# Substitutions in an antibody Fv modelled against a Bacillaceae universal stress protein

The starting design was a 224-residue antibody Fv that sat across strands, helices and loops of its target, a universal stress protein family member from Bacillaceae. Binding was never measured; all structures and effects described here are computed predictions.

Target sequence: MFKRILLASDGSEHAAKATEKAVQLAQLTENSFIQVIYAVEGDSRLKSLSRDEERESRIHTTDEILKQGNVEYEITFMHGDAAKTVIQFANQNSFDLVVIGSRGLNPVKGMLLGSVSSKIAQQVTIPVLIVK

Starting design: VH: EVQLVESGGGLVQPGGSLRLSCAASGFKIRRYEMHWVRQAPGKGLEWVGLIFPVVGLAIYDPKFQDRATISADNSKNTAYLQMNSLRAEDTAVYYCARFGFSPFDYWGQGTLVTVSS VL: DIQMTQSPSSLSASVGDRVTITCRASRDIYNELNWYQQKPGKAPKVLIYYADNLEEGVPSRFSGSGSGTDYTLTISSLQPEDFATYYCLQYSDYPFTFGQGTKVEIK

Predicted starting complex, target first:
């Protein structure tokens, strides 16, 4: 059904639910692949760690869900405007589905909670799954 | 162990082109943003643009949009910058940089491009 | 585009002095700002990330602070090896933009 899934995560609880759902969908299709774009935002949670330790700490929840789901995946970091970046990834590449949380992708630059996922849903040209 | 090495600089005539390479080692470029930053002699740093090598998506500063192309070859672990229609003000040291967990955490040594007749 | 205004453009100070460099963004950048040190003929290196986090291996005399549009790099006790040019970078929105730089000269 969905062979190439684009998953946006920021490590939040909402992103964890979206990750779980992306895994469930990938498990329905042989040879599916999850491309994760991980939003690295101004977050002080990772202070005082080495570079490798910071990477692992930040992505841990997302990575653990994906590992336990035994799906093929890869994690790429992104910076800047999360909505713009996700829209450009989805619309300019061969993905079958975008999966995002209803909240959680850094709204600090925009405004309202959920405004990032709403913008993505409006401007992405492939199916979008918003996980509540 | 992370290393970035730029190459392809040199003397170019006005109206010509540059094609720079950024060979990476110690990491897979497909997991990061790869950026190009330039610095004219005696001047500050200027962001040119980036690529997400995993999907080939490039984003540019608008002032370079119409004459710059950033690309990547994941099998060679190498990013590229092509710029056309060069002018004297394009004379600069061109750096590639990885945009990892810490933004611009690793830079290459830079390669000098001189645009002069 | 987010404009970054960095001040001062240059300063002279003695070893042991406290040095303060500021960057102001044209709009809120949500702590998505780094500080870099560049010595002549070298690539920049990161000192501070996400406004106030010290990069591994950077001496503790460097610190970052600020929020919103106003950000500061402080060198608590200037050392001879701190002679360099310092830049801020915002990565809140594309295009990413640098401050114009602050040249620190030691008397």
């Amino acid at each position: 059904m969905f062979k190439r899934i684009l998953l946006a995560s920021d490590g939040s609880e909402h992103a964890a639910k979206a990750t779980e759902k992306a895994v469930q969908l990938a498990q329905l299709t042989e040879n599916s692949f999850i491309q994760v774009i991980y939003a690295v935002e101004g977050d002080s949670r990772l202070k005082s760690l080495s570079r490798d330790e910071e990477r692992e700490s930040r992505i841990h929840t997302t990575d653990e869900i994906l590992k336990q789901g035994n799906v093929e995946y890869e994690i790429t970091f992104m910076h800047g405007d999360a909505a713009k970046t996700v829209i450009q990834f989805a619309n300019q590449n061969s993905f079958d589905l975008v999966v995002i949380g209803s909240r959680g992708l850094n709204p600090v630059k925009g405004m309202l909670l959920g405004s990032v996922s709403s913008k993505i849903a409006q401007q992405v040209t492939i199916p979008v799954l918003i996980v509540k | 162990e992370v290393q970035l090495v730029e190459s392809g600089g040199g003397l170019v005539q006005p109206g010509g082109s540059l094609r720079l390479s950024c060979a990476a080692s110690g990491f897979k470029i497909r997991r990061y943003e790869m950026h190009w930053v330039r610095q004219a002699p005696g001047k500050g740093l200027e962001w040119v643009g980036l690529i997400f090598p995993v999907v080939g998506l490039a984003i540019y500063d608008p002032k370079f949009q119409d004459r710059a192309t950033i690309s990547a070859d994941n099998s060679k672990n190498t990013a590229y910058l092509q710029m056309n229609s060069l002018r004297a003000e394009d004379t600069a040291v061109y750096y590639c940089a990885r945009f990892g967990f810490s933004p611009f955490d690793y830079w290459g040594q830079g390669t000098l491009v001189t645009v002069s007749s | 585009d987010i404009q970054m205004t960095q001040s001062p453009s240059s300063l002279s100070a003695s070893v042991g002095d406290r040095v303060t460099i500021t960057c102001r963004a044209s709009r809120d950048i949500y702590n998505e700002l780094n500080w870099y040190q560049q010595k002549p003929g070298k690539a920049p290196k990161v000192l501070i990330y996400y406004a106030d986090n010290l990069e591994e291996g950077v001496p503790s005399r460097f610190s970052g602070s600020g929020s919103g549009t106003d950000y500061t790099l402080t060198i608590s006790s200037l050392q001879p090896e701190d002679f360099a040019t310092y830049y801020c970078l915002q990565y809140s929105d594309y295009p990413f933009t640098f401050g114009q730089g602050t040249k620190v000269e030691i008397k």

Residues are numbered sequentially along each chain, and those of the antibody are marked heavy or light. Heavy CDR-H1 ran along the target strand containing Glu74 to Met78, while CDR-H2 covered target Met78, Thr85 and Phe89. CDR-H3 reached target His79 and the helix bearing Arg51 and Arg58. The light chain mostly met target loops, around Glu41, Lys47, His79 and Lys109. Each design below was made from, and compared with, the best one so far, termed the reference.

## 1. Heavy I59L

Heavy Ile59, in CDR-H2, only grazed target Gln88. The I59L variant showed greatly reduced predicted binding and was discarded. It could not be placed reliably on the target. So marginal a contact does not explain a loss of this size.

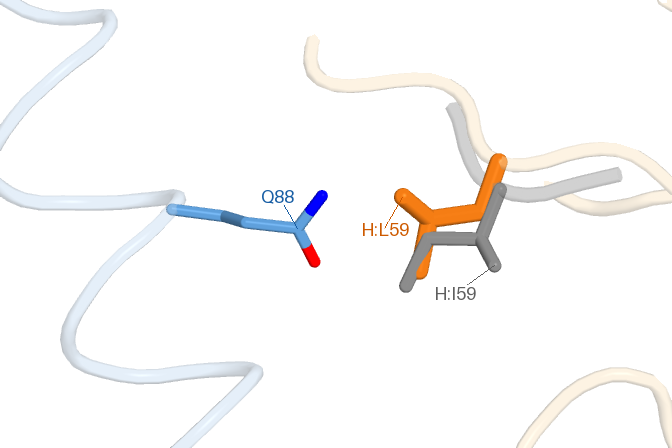
Heavy I59L beside target Gln88, with the old side chain in gray, the new one in orange and target residues in blue. Throughout, dashed lines are the polar contacts of just the one model drawn; the description keeps to bonds found in a majority of the models.

## 2. Heavy R30Y

Heavy Arg30, in CDR-H1, lay against target Glu74 and formed a salt bridge with it, while its backbone hydrogen-bonded to target Thr76. R30Y was expected to weaken the complex severely and was not kept. No dependable binding mode emerged. Tyrosine carries no positive charge, so loss of the ion pair is a likely cause.

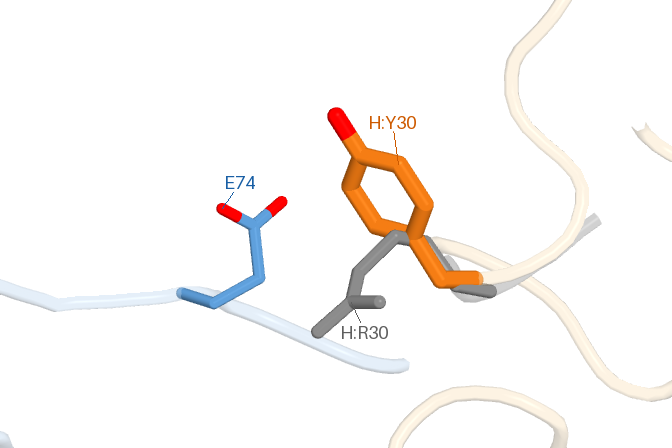
Heavy R30Y beside target Glu74.

## 3. Heavy V55Q

Heavy Val55, in CDR-H2, rested against target Phe89, Asn93 and Phe95. For predicted binding, V55Q was highly detrimental, and the reference stood. The position of the variant on the target was uncertain. A longer, polar amide probably suited this largely aromatic patch less well than the compact, nonpolar valine.

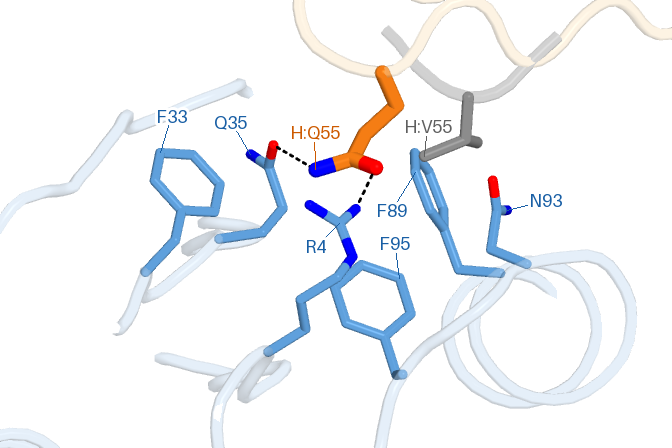
Heavy V55Q among target residues including Phe89, Asn93 and Phe95.

## 4. Light N53E

Light Asn53, in CDR-L2, contacted target Lys47. With N53E, the antibody was predicted to bind about as well as before, and the substitution was not retained. Light Glu53 still touched target Lys47 but formed no salt bridge, and heavy Arg31 was no longer close to target Arg55. An opposite charge near a loop lysine apparently offered little without an actual ion pair.

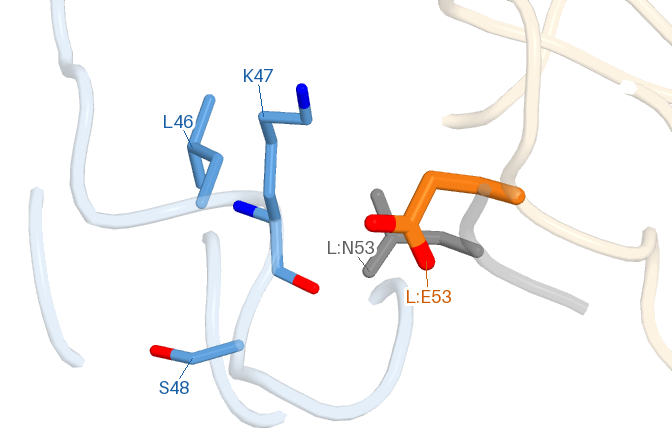
Light N53E beside target Leu46, Lys47 and Ser48.

## 5. Heavy Y32F/light Y94D

Heavy Tyr32 lay against target Phe77, and light Tyr94, in CDR-L3, hydrogen-bonded to the backbone of target His79. In the Y32F/Y94D mutant, modelled binding was enhanced, and this design became the reference.

Heavy Phe32 kept the aromatic contact, while light Asp94 formed a salt bridge with target Lys84. Heavy Arg31 gained a hydrogen bond to the backbone of target Ile75 and no longer approached the like-charged Arg55, although heavy Phe101 lost target Glu54 and Arg58. The new ion pair may have helped, but neither substitution was examined alone.

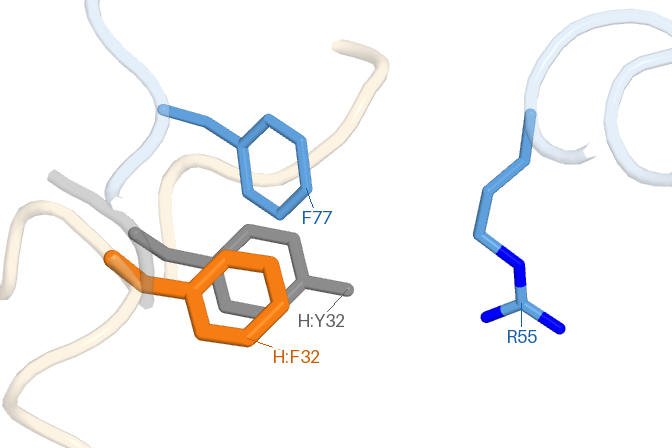
Heavy Y32F beside target Arg55 and Phe77.

## 6. Heavy E33Y/light Y30H

Heavy Glu33 lay against target His79 and hydrogen-bonded to both its backbone and side chain, whereas light Tyr30 now only brushed target Lys109. The E33Y/Y30H variant showed sharply reduced computed binding and was dropped. No well-defined complex was obtained. Loss of the glutamate's hydrogen bonds seems the likelier cause, though the light-chain substitution may have contributed.

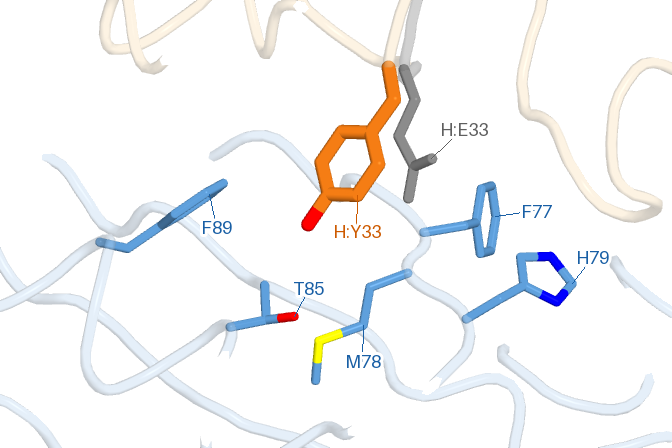
Heavy E33Y with target Phe77, Met78, His79, Thr85 and Phe89.

## 7. Heavy E33D

This substitution kept the charge of heavy Glu33, the partner of target His79, but shortened it by one methylene. E33D was expected to weaken the complex greatly, so glutamate stayed. The variant had no reliable placement. Charge alone thus appeared insufficient: the carboxylate probably needed the full reach of glutamate to make its hydrogen bonds.

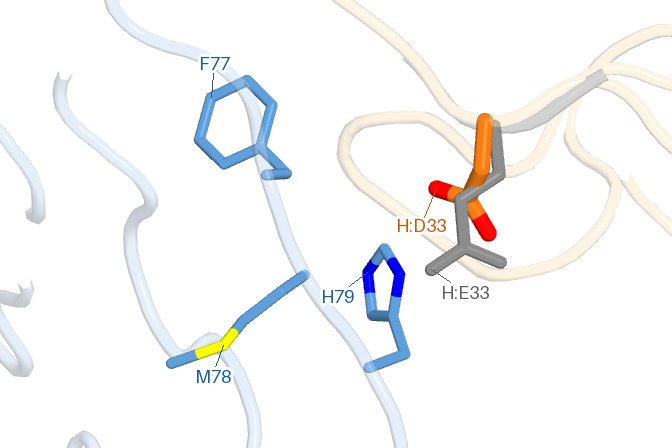
Heavy E33D beside target Phe77, Met78 and His79.

## 8. Heavy R31K/F32Y

Heavy Arg31 hydrogen-bonded to the backbone of target Ile75 and paired, backbone to backbone, with target Phe77, which heavy Phe32 also touched. For modelled binding, R31K/F32Y was strongly detrimental and was rejected. Its contacts could not be assigned with confidence. Because the starting design had accommodated heavy Tyr32, loss of the arginine's hydrogen-bonding group is a plausible cause, although it was not isolated.

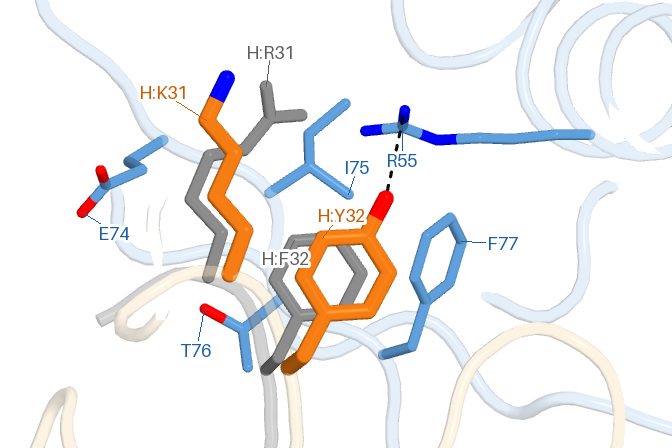
Heavy R31K/F32Y with target Arg55 and Glu74 to Phe77.

## 9. Heavy R30K/F52M

Heavy Arg30 engaged target Glu74 and Thr76, and heavy Phe52, in CDR-H2, covered target Met78, Thr85 and Phe89. With R30K/F52M, the antibody ended up binding worse in the prediction, and neither substitution was kept.

Heavy Lys30 reproduced the arginine's contacts, but heavy Met52 retained only target Thr85. Heavy Val55 and Leu57 lost target Phe95 and Phe89, respectively. Light Asp94 traded its salt bridge for a hydrogen bond to target His79, while heavy Phe99 and light Tyr91 reached target Glu41. Looser CDR-H2 packing may explain the decline, though the two effects were not separated.

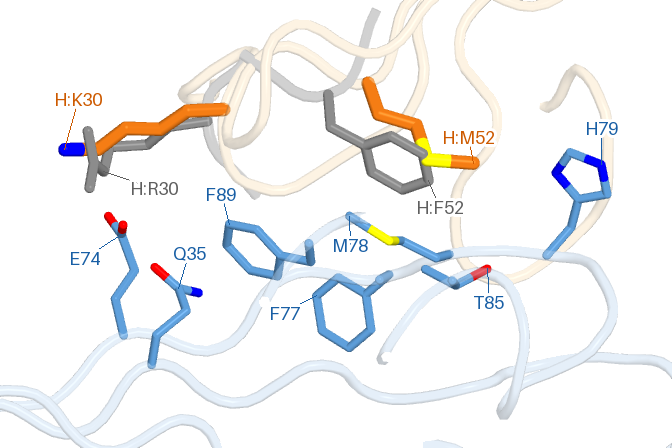
Heavy R30K/F52M with target residues including Glu74, Met78, Thr85 and Phe89.

## 10. Heavy V55N

Heavy Val55 still sat against target Phe89, Asn93 and Phe95. In the V55N mutant, predicted binding was diminished, and valine was retained. Heavy Asn55 touched only target Phe89, and hydrogen bonds gained from light Ser92 to target Lys109 and from light Asp94 to target His79 did not compensate. Together with V55Q, this suggested that the site prefers a nonpolar side chain to an amide of either length.

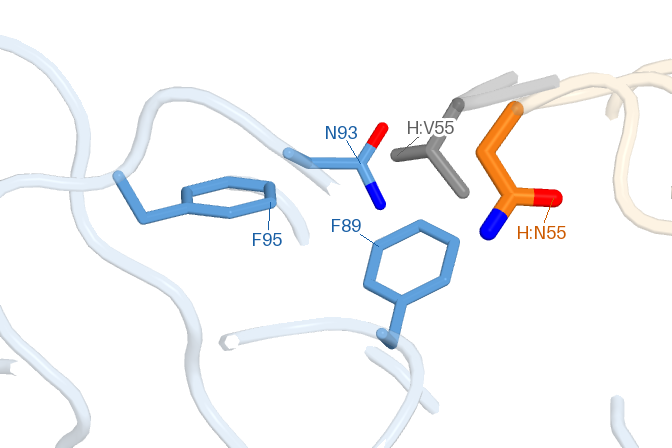
Heavy V55N beside target Phe89, Asn93 and Phe95.

## 11. Heavy G100F

Heavy Gly100, in CDR-H3, made no persistent contact with the target in the reference. The G100F variant showed improved predicted binding and became the reference.

Heavy Phe100 lay against target Arg55, Ile59 and Phe77, and its backbone hydrogen-bonded to that arginine. The antibody shifted, bringing heavy Phe101 onto target Arg58 and Ile59 and heavy Glu33 onto target Met78. Meanwhile, heavy Phe52 lost target Thr85 and Phe89, and heavy Val55 lost target Phe95. The added ring probably buried enough nonpolar surface between helix and strand to outweigh these losses.

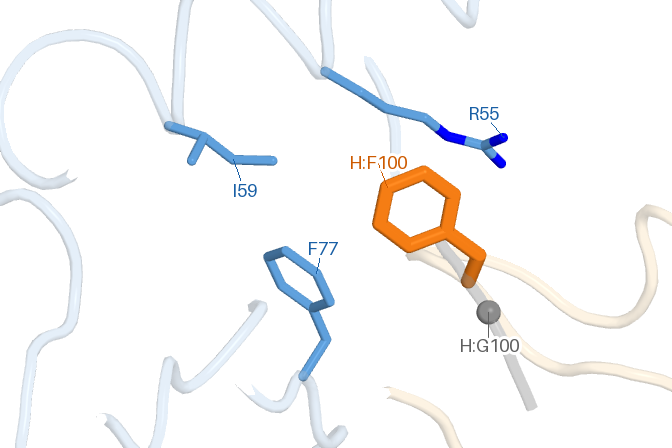
Heavy G100F with target Arg55, Ile59 and Phe77.

## 12. Light Y49H/Y50A

Light Tyr49, a framework residue, touched target Arg51, and light Tyr50, in CDR-L2, touched target Asp43. Y49H/Y50A was expected to leave the strength of the complex essentially unchanged and was not carried forward.

Light His49 met target Ser48 and Leu49, hydrogen-bonding to the latter's backbone, and light Ala50 met target Ser44. Light Glu32 engaged target Gly42, but light Asp52 lost its salt bridge with target Lys47, and heavy Arg98 approached target Arg55. This target loop seemed to accept alternative contacts of similar value.

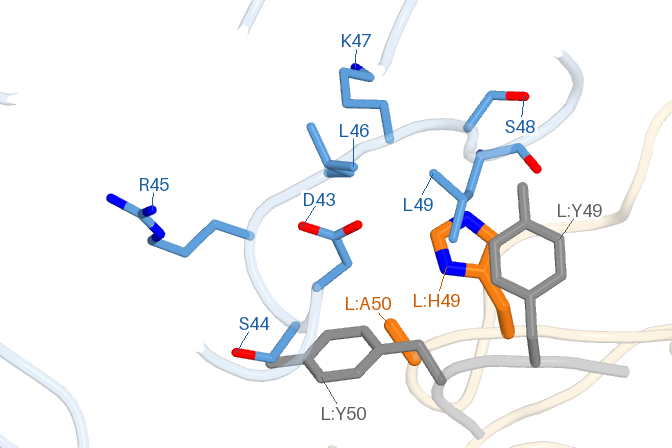
Light Y49H/Y50A along target residues Asp43 to Leu49.

## 13. Heavy S102E

Heavy Ser102, in CDR-H3, made only glancing contact with target Arg51 and Arg55. For computed binding, S102E was beneficial, and the design became the reference. Heavy Glu102 formed salt bridges with both arginines. Heavy Phe101 also gained target Phe77, and light Tyr50 hydrogen-bonded to the backbone of target Asp43. Pairing with arginines a helical turn apart probably outweighed repulsion from nearby target Glu54.

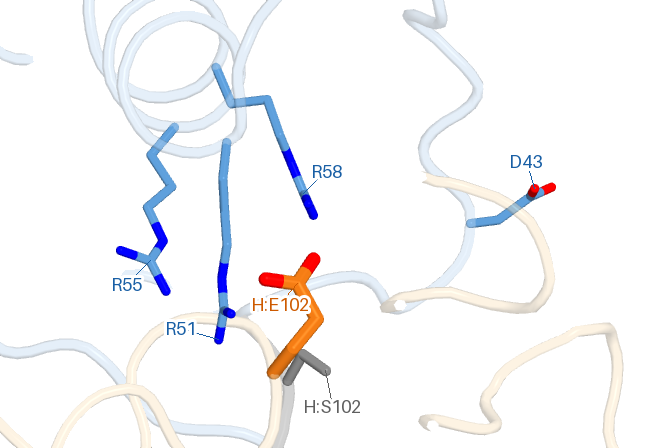
Heavy S102E with target Asp43, Arg51, Arg55 and Arg58.

## 14. Heavy H35L

Heavy His35 lay just within reach of target His79. With H35L, the antibody was predicted to bind worse, and histidine stayed. Heavy Leu35 made no lasting target contact, and heavy Val55 lost a contact with target Met78. These small changes explain little; the histidine may have helped to position neighbouring antibody residues.

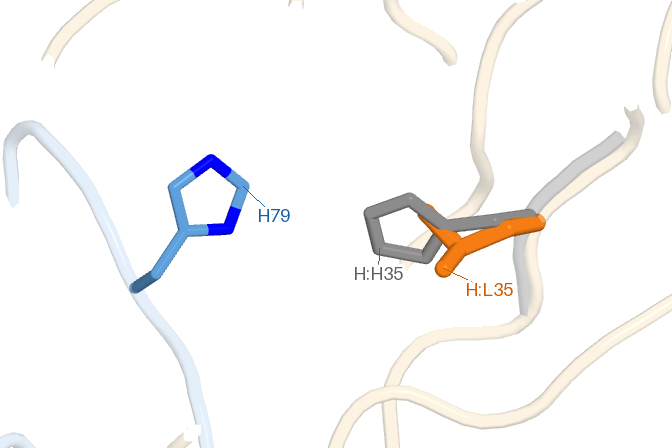
Heavy H35L beside target His79.

## 15. Heavy F52I

Since the shift in design 11, heavy Phe52 had contacted only target Met78. In the F52I mutant, modelled binding was enhanced, making this design the reference. Heavy Ile52 kept that contact. Heavy Val55 left target Met78 and gained a backbone hydrogen bond to target Gln92, while heavy Leu57 reached target Thr85. The compact, branched side chain may have let CDR-H2 settle against the helix while holding target Met78, which methionine had lost in design 9.

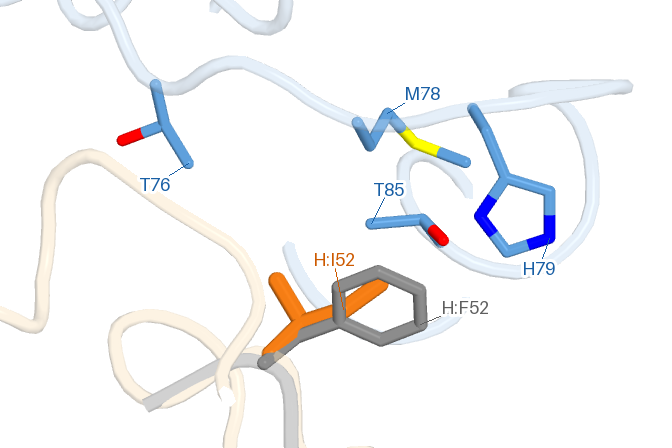
Heavy F52I with target Thr76, Met78, His79 and Thr85.

## 16. Light E55D

Light Glu55, in CDR-L2, lay against target Arg51 and formed a salt bridge with it. The E55D variant showed essentially unchanged predicted binding and was not adopted. Light Asp55 kept the salt bridge without the packing, and heavy Phe101 lost target Val40. In contrast to heavy position 33, charge seemed to matter more here than length.

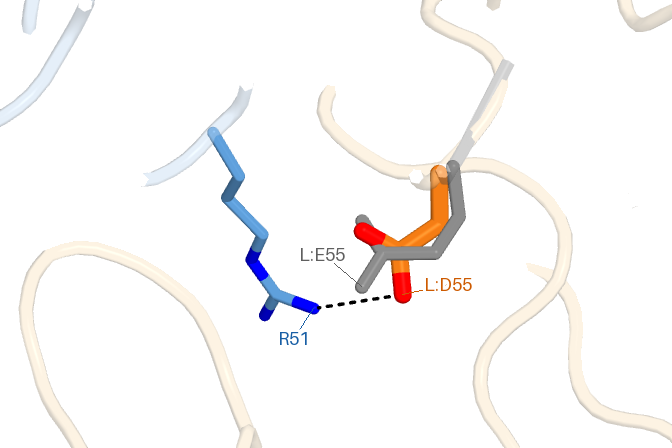
Light E55D beside target Arg51.

## 17. Light E56Q

Light Glu56, in CDR-L2, had no consistent partner on the target. E56Q was expected to leave the complex about as stable as before, and the reference stood. Light Gln56 only skimmed target Ser50 and Asp52, suggesting a position too peripheral for its charge to matter much.

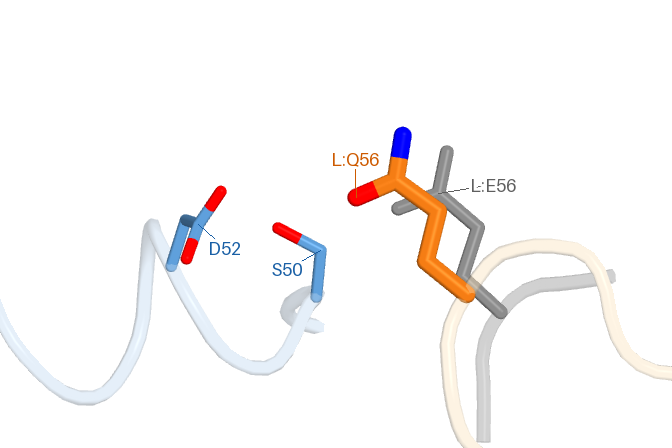
Light E56Q beside target Ser50 and Asp52.

## The best design and what the target favors

Design 15 was the best overall, carrying heavy Y32F/F52I/G100F/S102E and light Y94D. It was predicted to bind far better than the starting design, and its interface was modelled with confidence.

Final design: VH: EVQLVESGGGLVQPGGSLRLSCAASGFKIRRFEMHWVRQAPGKGLEWVGLIIPVVGLAIYDPKFQDRATISADNSKNTAYLQMNSLRAEDTAVYYCARFFFEPFDYWGQGTLVTVSS VL: DIQMTQSPSSLSASVGDRVTITCRASRDIYNELNWYQQKPGKAPKVLIYYADNLEEGVPSRFSGSGSGTDYTLTISSLQPEDFATYYCLQYSDDPFTFGQGTKVEIK

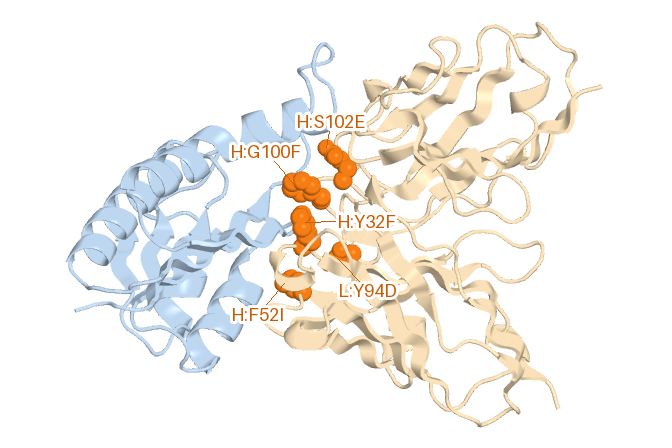
The whole final complex, with the target in pale blue, the antibody in pale orange and side chains that differ from the start as orange spheres.

The predictions favored an interface carried mainly by the heavy chain. Along target Glu74 to His79, they favored a positive residue at heavy position 30, arginine at 31, an aromatic ring at 32 and the full length of glutamate at 33. Over target Met78 and the Phe89 helix, they favored compact nonpolar side chains, namely heavy Ile52 and Val55. In CDR-H3, they favored aromatic bulk at heavy position 100, which joined heavy Phe101 against target Arg55 and Phe77, and an acid at heavy position 102 to pair with target Arg51 and Arg55.

Light CDR-L2 was more permissive, with either acid at light position 55 serving target Arg51. Light Asp94 was favored jointly with heavy Phe32, and it ended up hydrogen-bonded to target His79 rather than paired with Lys84.

The predictions argued against shortening heavy Glu33, placing amides at heavy position 55, or putting tyrosine at heavy position 30. They also disfavored leucine in place of heavy His35 or Ile59, so a residue with little target contact was not necessarily free to change.